The target is a DUF3284 domain-containing protein from Schleiferilactobacillus perolens.

Target sequence: MKQVSTKYKMKATPQRVYAVILAEQLRYFQFYDATVTELQQGTTIQTQLRTKTSRKLVPATMTITQLVQNAAFSSVVAYHGGAIAQTFALTACADGQTEVTYTEQNQFDDKRGDLNFDTVSLLYRFFYKRAVTKRLKKLAEIVENDSGDLQTGVARHA

Starting minibinder: SAVELHLRNIAFLMDEIEENKGVVEDDAEEEAEVKKLLRAMAANPTKENMKAIGDFVRPFAPSQAAGSAGFGGLHQ

Computed backbone of the complex, before any changes:
Amino acid sequence: MKQVSTKYKMKATPQRVYAVILAEQLRYFQFYDATVTELQQGTTIQTQLRTKTSRKLVPATMTITQLVQNAAFSSVVAYHGGAIAQTFALTACADGQTEVTYTEQNQFDDKRGDLNFDTVSLLYRFFYKRAVTKRLKKLAEIVENDSGDLQTGVARHA
Amino acid sequence: SAVELHLRNIAFLMDEIEENKGVVEDDAEEEAEVKKLLRAMAANPTKENMKAIGDFVRPFAPSQAAGSAGFGGLHQ
């Protein structure tokens, strides 16, 4: 099982950061299942994974595994070839900012050591850090925008 | 063919490097090192190199997927 983490500091309180994460995840869940009105441990949707190198949609099941208010948001995405555990962990900084630690754990089988190739690990860490940092920057833009409404964004759909 | 797929996967990774240019500060040296590695693997399509690239680009992490579920609708 491979685990990688990226940290990003945001100019907002853990309460604000958590609220944005929760709102964005709820919108994602509702896109796949309009009957979802809130997220809680065990909330599950049928979703799809698509990579940049594959034209095929891979069916997947996403389940919320942990919600700790203002502190942690975790989920697992399961598909035919494995599962990916994902966690946003929020840590309050002394300066009033929040350090977000995003962690992924891959659960596809690497017991034989095939995925311990130095090259695969180097490429994974390089591309992972940049891809996640880019998405964390987008999250930070939403979080740090005082004029933004996080929930439905109804007034912002213009 | 296997070599054609290998080269296509590497071209995709090169494109991704450009898409994420500047996302991490002061990464020009590391970026150049990774580009050199990818070019070398493209020029030398051994079974080991093709397996390494193929294993890397298979669907395995939301952070590598075009529509990462872990980040909700940030790119939708």

Every structure and binding effect described here is a computer prediction, not a measurement.

The first mutant has valine in place of Glu31, a residue in the binder's second helix that rests against target Phe126. With this mutation, the target is predicted to be engaged far worse than by the starting design, which remains the incumbent, the best design so far. No reliable bound structure emerges. Valine is short and branches close to the backbone, so it may both fall short of the ring and weaken the helix.

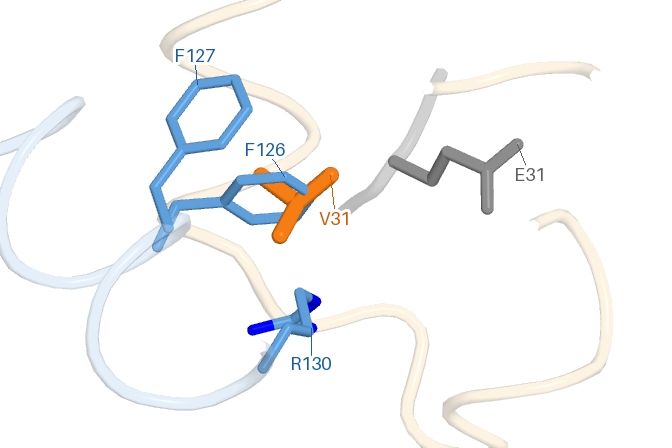
Valine (orange) in place of Glu31 (gray), overlaid on the earlier pose, with target Phe126, Phe127 and Arg130 in blue. These views use one predicted model apiece and draw its polar contacts as dashes; a bond that most other predictions lack is treated as absent in the text.

Next is tyrosine in place of Leu13, in the binder's first helix, where leucine touches target Phe127. Going by the prediction, this mutant plausibly binds about as well as the incumbent, and it is not kept. The binder shifts, but tyrosine still meets Phe127, suggesting that an aromatic ring can do the leucine's job.

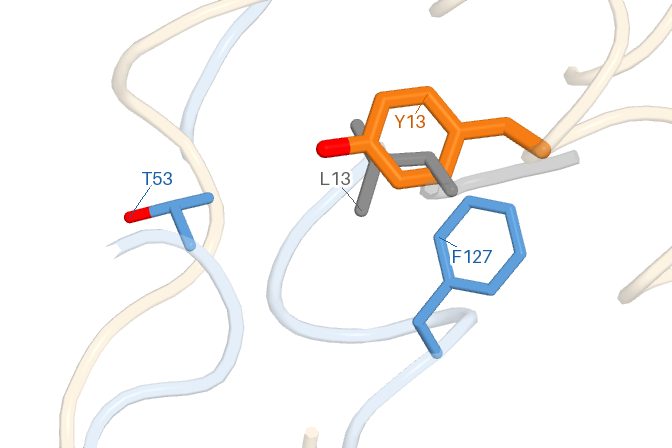
Tyrosine in place of Leu13, with target Thr53 and Phe127.

In the binder's third helix, serine goes in place of Ala66, which only grazes target Arg135. The mutation is computed to be roughly binding-neutral, and alanine stays. In a shifted pose, serine lies against target Arg50 and binder Glu16 reaches target Lys52, apparently to no net benefit.

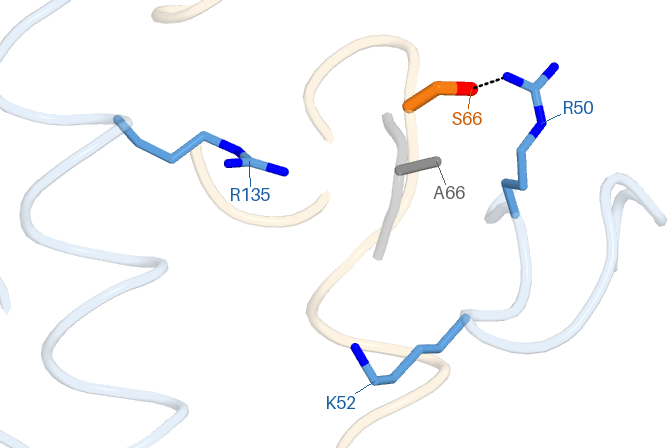
Serine in place of Ala66, with target Arg50, Lys52 and Arg135.

A double mutant carries lysine in place of Glu30 and alanine in place of Gln64. Glu30, in the second helix, touches target Phe126 and forms a salt bridge with target Arg130; Gln64, in the third, has no lasting target contact. The predicted complex is likely far looser than with the incumbent, and neither mutation is kept. The binder's placement becomes uncertain. Putting a positive charge beside Arg130 is the obvious suspect, though the two mutations are not tested apart.

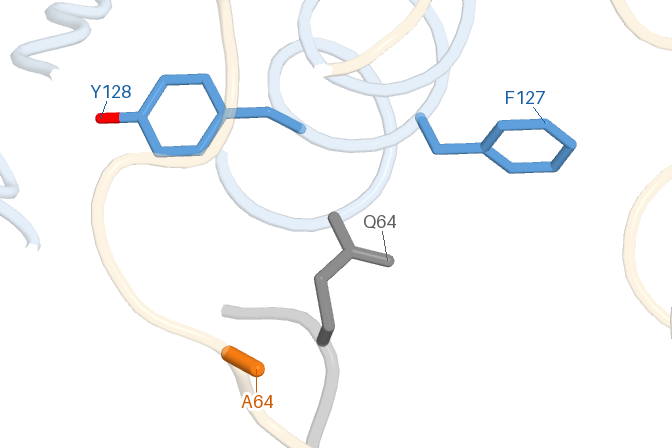
Alanine in place of Gln64, overlaid on the earlier pose, with target Phe127 and Tyr128.

Lysine in place of Val23 alters the loop between the binder's first two helices. The valine nestles against target Arg130, Thr133 and Lys134, and its backbone hydrogen-bonds to target Lys137. With lysine here, modelled engagement of the target is far worse, so valine stays. No dependable pose is found, perhaps because this strongly positive patch repels another positive side chain.

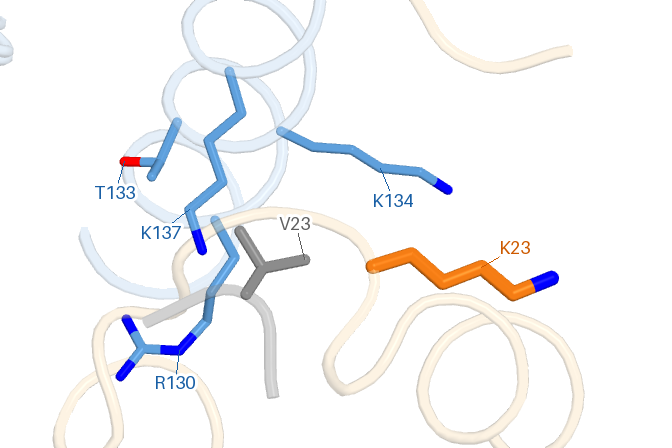
Lysine in place of Val23, overlaid on the earlier pose, with target Arg130, Thr133, Lys134 and Lys137.

The following mutant pairs histidine in place of Leu13 with leucine in place of Val34. Both original residues touch target Phe127, and Val34, in the second helix, also touches target Phe126. With both mutations, the binder is expected to bind far worse, and it is set aside. It has no well-defined position on the target. Histidine may be too polar for these rings, or leucine the wrong shape for the valine's space; the pair leaves this open.

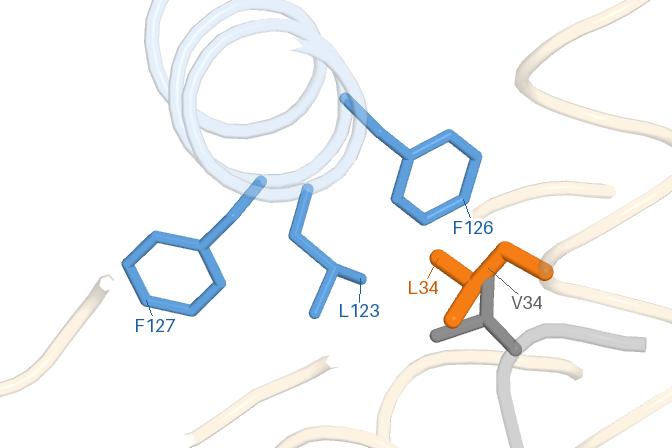
Leucine in place of Val34, with target Leu123, Phe126 and Phe127.

Lysine in place of Ile17 changes a first-helix residue that lies against target Phe126 and Phe127. It is a large predicted loss for binding, and isoleucine is retained. The complex cannot be modelled with confidence. A likely reason is the cost of burying a charge against two nonpolar rings.

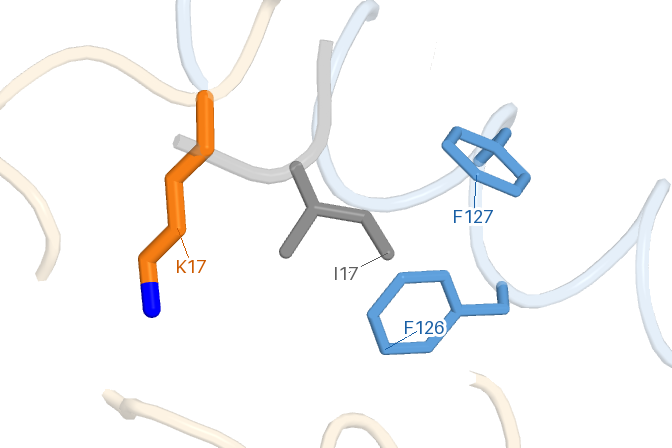
Lysine in place of Ile17, overlaid on the earlier pose, with target Phe126 and Phe127.

Leucine in place of Val24 comes together with glutamate in place of Ser68. Val24, in the binder's loop, contacts target Lys129, Arg130 and Thr133, while Ser68, in the third helix, just brushes target Arg135. The computed complex is likely much looser than the incumbent's, and both mutations are dropped. No trustworthy pose remains to show why. The larger leucine might crowd the loop, but the glutamate could equally be responsible.

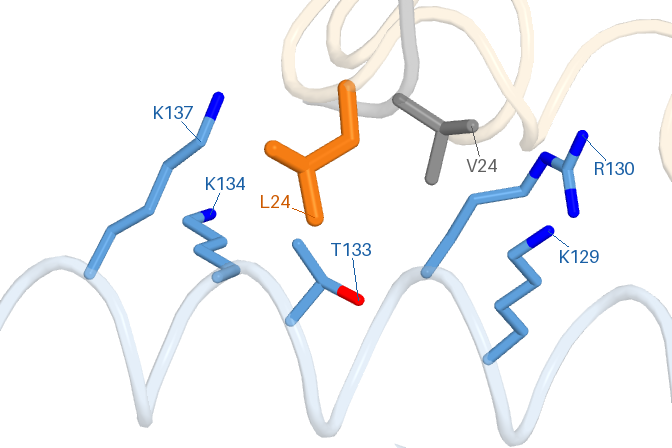
Leucine in place of Val24, overlaid on the earlier pose, with target Lys129, Arg130, Thr133, Lys134 and Lys137.

Two mutations then fall in the first helix: lysine in place of Ala11 and threonine in place of Asn20. Ala11 has no consistent partner on the target, whereas Asn20 leans on target Arg130 and hydrogen-bonds to target Lys134. With this pair in place, the target is predicted to be engaged better, and the mutant becomes the incumbent, carrying both mutations forward.

Binder Lys11 finds no steady partner either. Thr20 gives up the bond to Lys134, but touches and hydrogen-bonds to Arg130, and in the shifted pose binder Glu31 forms a salt bridge with the same arginine. Better polar pairing around Arg130 may explain the gain, although neither mutation can be credited alone.

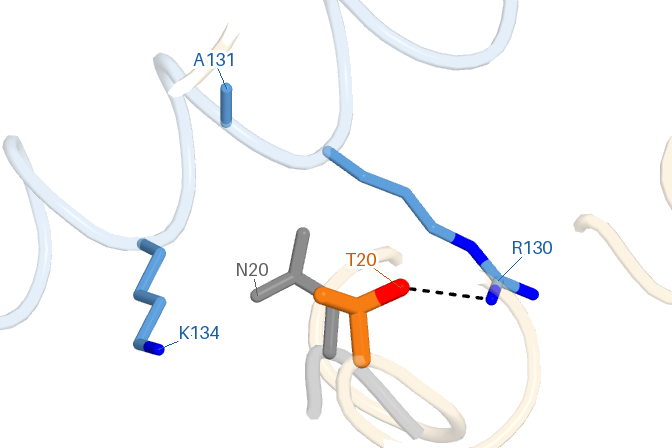
Threonine in place of Asn20, with target Arg130, Ala131 and Lys134.

On this background comes leucine in place of Pro62, a third-helix residue with no sustained target contact. By prediction, the binder now plausibly binds far better, and it takes over as incumbent.

The leucine settles against target Leu49, Thr51, Val58 and Tyr79. As the pose adjusts, binder Glu19 forms a salt bridge with target Lys52, and binder Phe56 and Phe60 reach target Tyr128 and Phe127, respectively. Binder Leu38 eases off target Leu123, and the backbone of binder Gly70 loses its hydrogen bond to target Gln25. Covering a largely nonpolar patch probably helps, and removing a proline may also make the helix more regular.

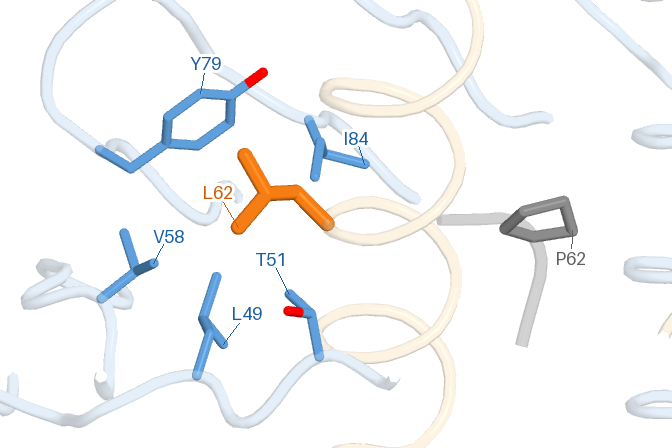
Leucine in place of Pro62, with the earlier binder overlaid on the new pose, among target Leu49, Thr51, Val58, Tyr79 and Ile84.

Alanine in place of Leu38 shortens a second-helix side chain that now only skims target Leu123 and Phe127. The mutation is about binding-neutral in the prediction and is not adopted. Alanine makes no stable contact with the target, so the leucine seems to add little in this pose.

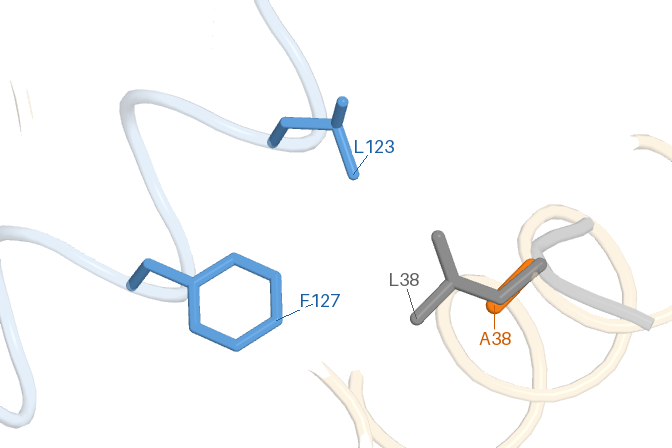
Alanine in place of Leu38, with target Leu123 and Phe127.

Another mutant has phenylalanine in place of Ile17, which sits against target Phe126 and Phe127 and now hydrogen-bonds through its backbone to target Arg130. The modelled complex is likely about as tight as with the incumbent, which stays. Phenylalanine preserves these contacts, while a few others come and go elsewhere. Set beside the lysine mutant, this suggests that nonpolar character matters more here than exact shape.

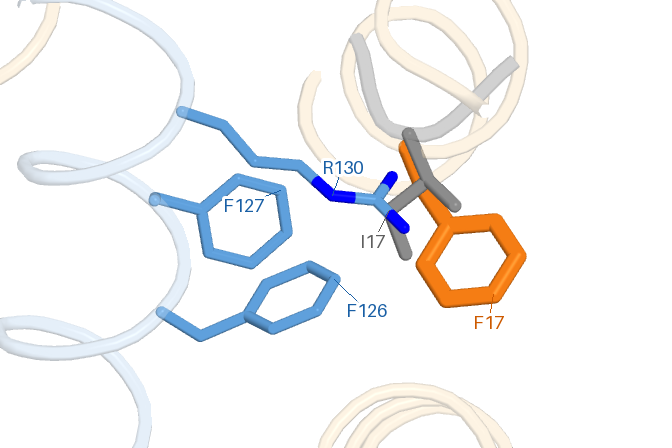
Phenylalanine in place of Ile17, with target Phe126, Phe127 and Arg130.

Early in the third helix, tyrosine goes in place of Glu48, which touches target Leu115. With tyrosine there, the target is predicted to be engaged about as well as before, and the incumbent is unchanged. The ring finds no lasting hold on the target, implying that the Leu115 contact from this position is dispensable.

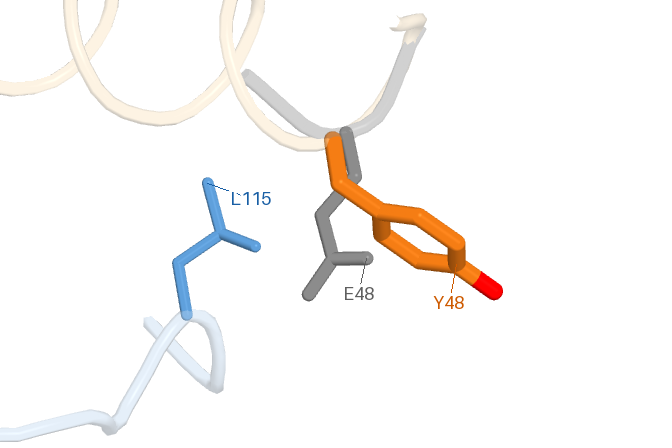
Tyrosine in place of Glu48, with target Leu115.

Alanine in place of Glu48 trims the same neighbour of target Leu115 to a methyl group. This binder is expected to bind much the same, so glutamate again remains. Alanine lacks a steady target contact. Elsewhere, the backbone of binder Pro59 bonds to target Tyr128, and a backbone hydrogen bond to target Gln25 passes from binder Ala69 to Gly70. With large and small replacements both tolerated, the position appears peripheral.

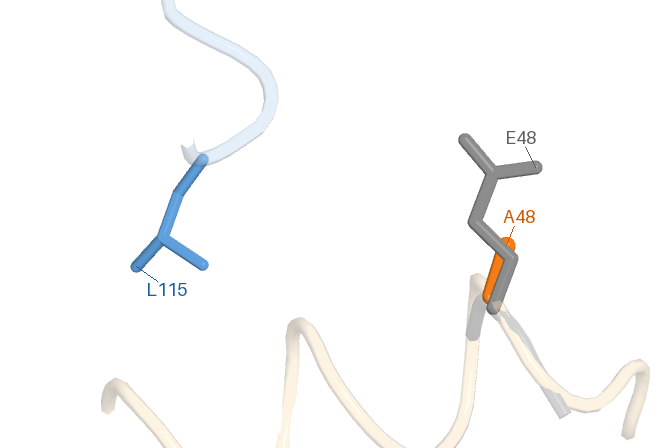
Alanine in place of Glu48, with target Leu115.

Further along the third helix comes aspartate in place of Pro59, which rests on target Phe108. The mutation is a predicted gain for binding and is carried forward in a new incumbent.

Aspartate keeps the Phe108 contact and also lies against target Arg112, forming a salt bridge. Binder Ser63 switches its hydrogen bond from target Glu104 to Tyr128, and binder Gln64 reaches target Ala131. On the other hand, binder Arg58 comes near the like-charged Arg112, binder Phe60 loses a backbone bond to Tyr128, and binder Leu62 leaves target Leu49. The new charge pair, perhaps aided by the removal of another helical proline, seems to outweigh these costs.

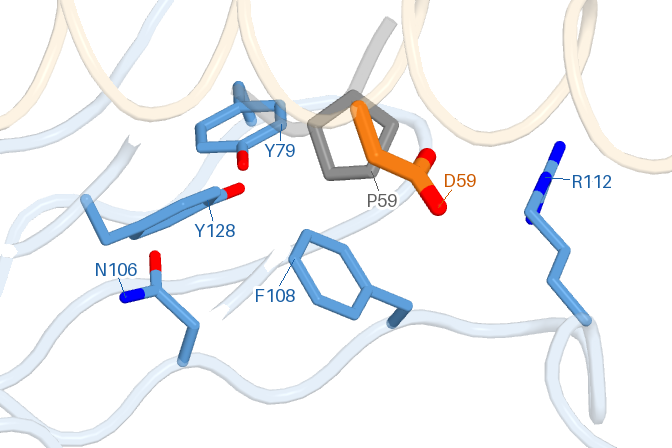
Aspartate in place of Pro59, with target Tyr79, Asn106, Phe108, Arg112 and Tyr128.

In the same helix, arginine in place of Ala61 is combined with lysine in place of Ala66. Ala61 touches target Thr51 and Thr53, and Ala66 now sits against target Leu49, Val77 and Tyr79. The predicted complex is likely far looser than with the incumbent, and both alanines stay.

The arginine hardly reaches Thr53, and the lysine lies against target Val77, Ile84 and Gln86. Binder Phe12 and Glu16 lose their hold on target Lys52, binder Thr20 loses its backbone bond to target Arg130, and binder Asp55 approaches the like-charged target Asp110. Long, charged side chains probably fit poorly on this close-lying face, though either mutation could dominate.

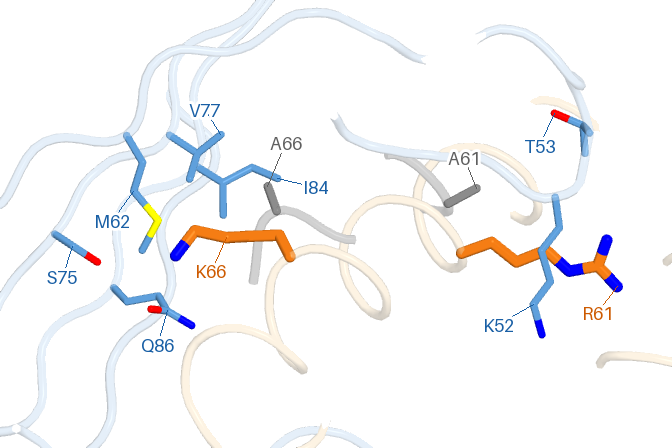
Arginine in place of Ala61 and lysine in place of Ala66, with target residues including Lys52, Thr53, Val77, Ile84 and Gln86.

Valine in place of Leu37 is then paired with valine in place of Leu62. Leu37, in the second helix, contacts target Thr119 and Leu123; Leu62 contacts target Thr51, Val58 and Tyr79. With both valines, computed engagement of the target is about equal to the incumbent's, and the leucines are retained. Val37 only grazes target Thr119 and Leu122, and Val62 keeps just Tyr79. New contacts from binder Glu33 to target Leu122 and binder Leu74 to target Lys138 may compensate, or a smaller nonpolar residue may suffice where the proline once stood.

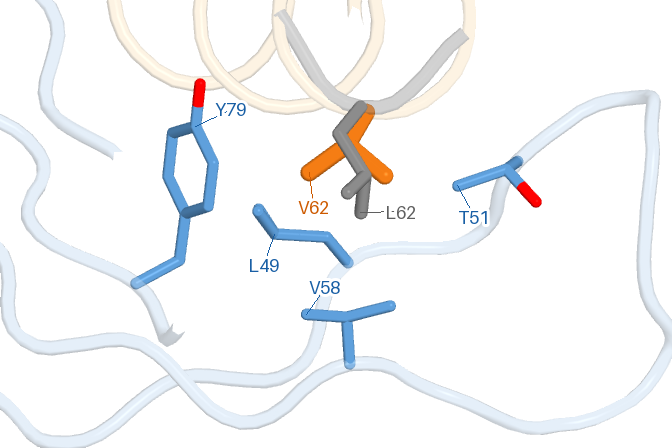
Valine in place of Leu62, with target Leu49, Thr51, Val58 and Tyr79.

Back in the binder's loop, aspartate goes in place of Val24, which lies against target Lys129, Arg130 and Thr133. The prediction is that this mutant plausibly binds far worse, and valine stays. No convincing pose is found, despite the positive charges nearby. The valine probably fits against the nonpolar portions of these side chains, a role aspartate cannot fill, and it may also help shape the loop.

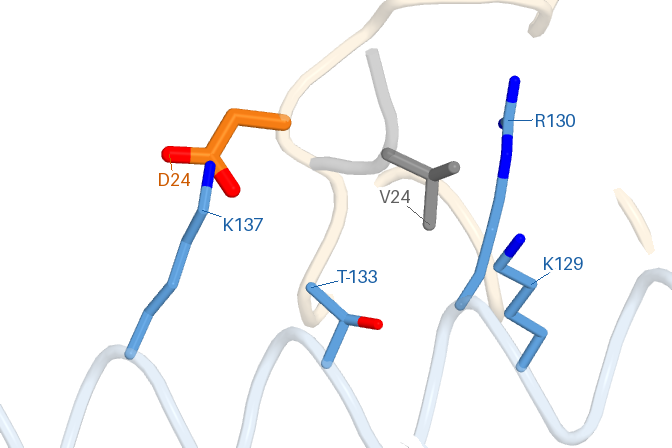
Aspartate in place of Val24, overlaid on the earlier pose, with target Lys129, Arg130, Thr133 and Lys137.

The best design overall has lysine in place of Ala11, threonine in place of Asn20, aspartate in place of Pro59 and leucine in place of Pro62. It is predicted to bind far better than the starting design, with a confidently modelled interface.

Final sequence: SAVELHLRNIKFLMDEIEETKGVVEDDAEEEAEVKKLLRAMAANPTKENMKAIGDFVRDFALSQAAGSAGFGGLHQ

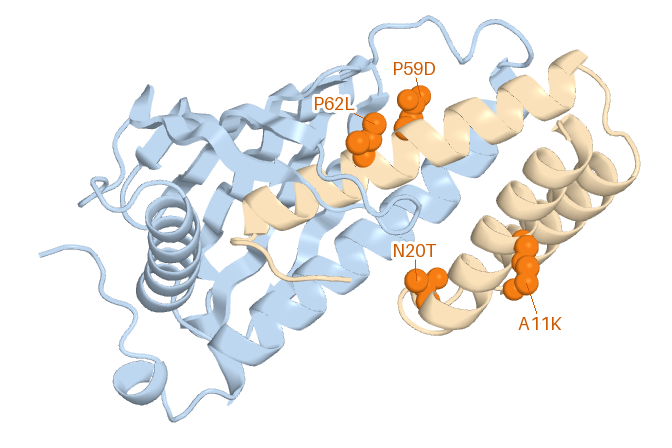
The whole final complex, with the target in pale blue, the binder in pale orange and the side chains that differ from the start as orange spheres.

Against this target, the predictions favor a nonpolar face over target Leu123, Phe126, Phe127 and Tyr128, supplied by binder Leu13, Ile17, Val34, Phe56 and Phe60. Aromatic replacements are tolerated at binder positions 13 and 17, while positions 38 and 48 seem to matter little. They also favor keeping binder Val23 and Val24 in the loop, and surrounding target Arg130 with polar and acidic partners: binder Thr20, Asp27, Glu30 and Glu31.

In the binder's third helix, the predictions favor replacing the prolines, with an acid at position 59 to meet target Arg112 and an aliphatic residue at 62 beside target Tyr79. Small residues appear to suit 61 and 66. Binder Phe71 packs among target Phe88, Tyr102 and Leu136, though no mutant tests it.

The single mutations to avoid are lysine at binder position 17 or 23, aspartate at 24 and valine at 31. Charge reversal at 30 and long, basic residues at 61 and 66 also look risky, on the evidence of double mutants only. An opposite charge nearby is not enough reason to give up a well-fitting nonpolar contact.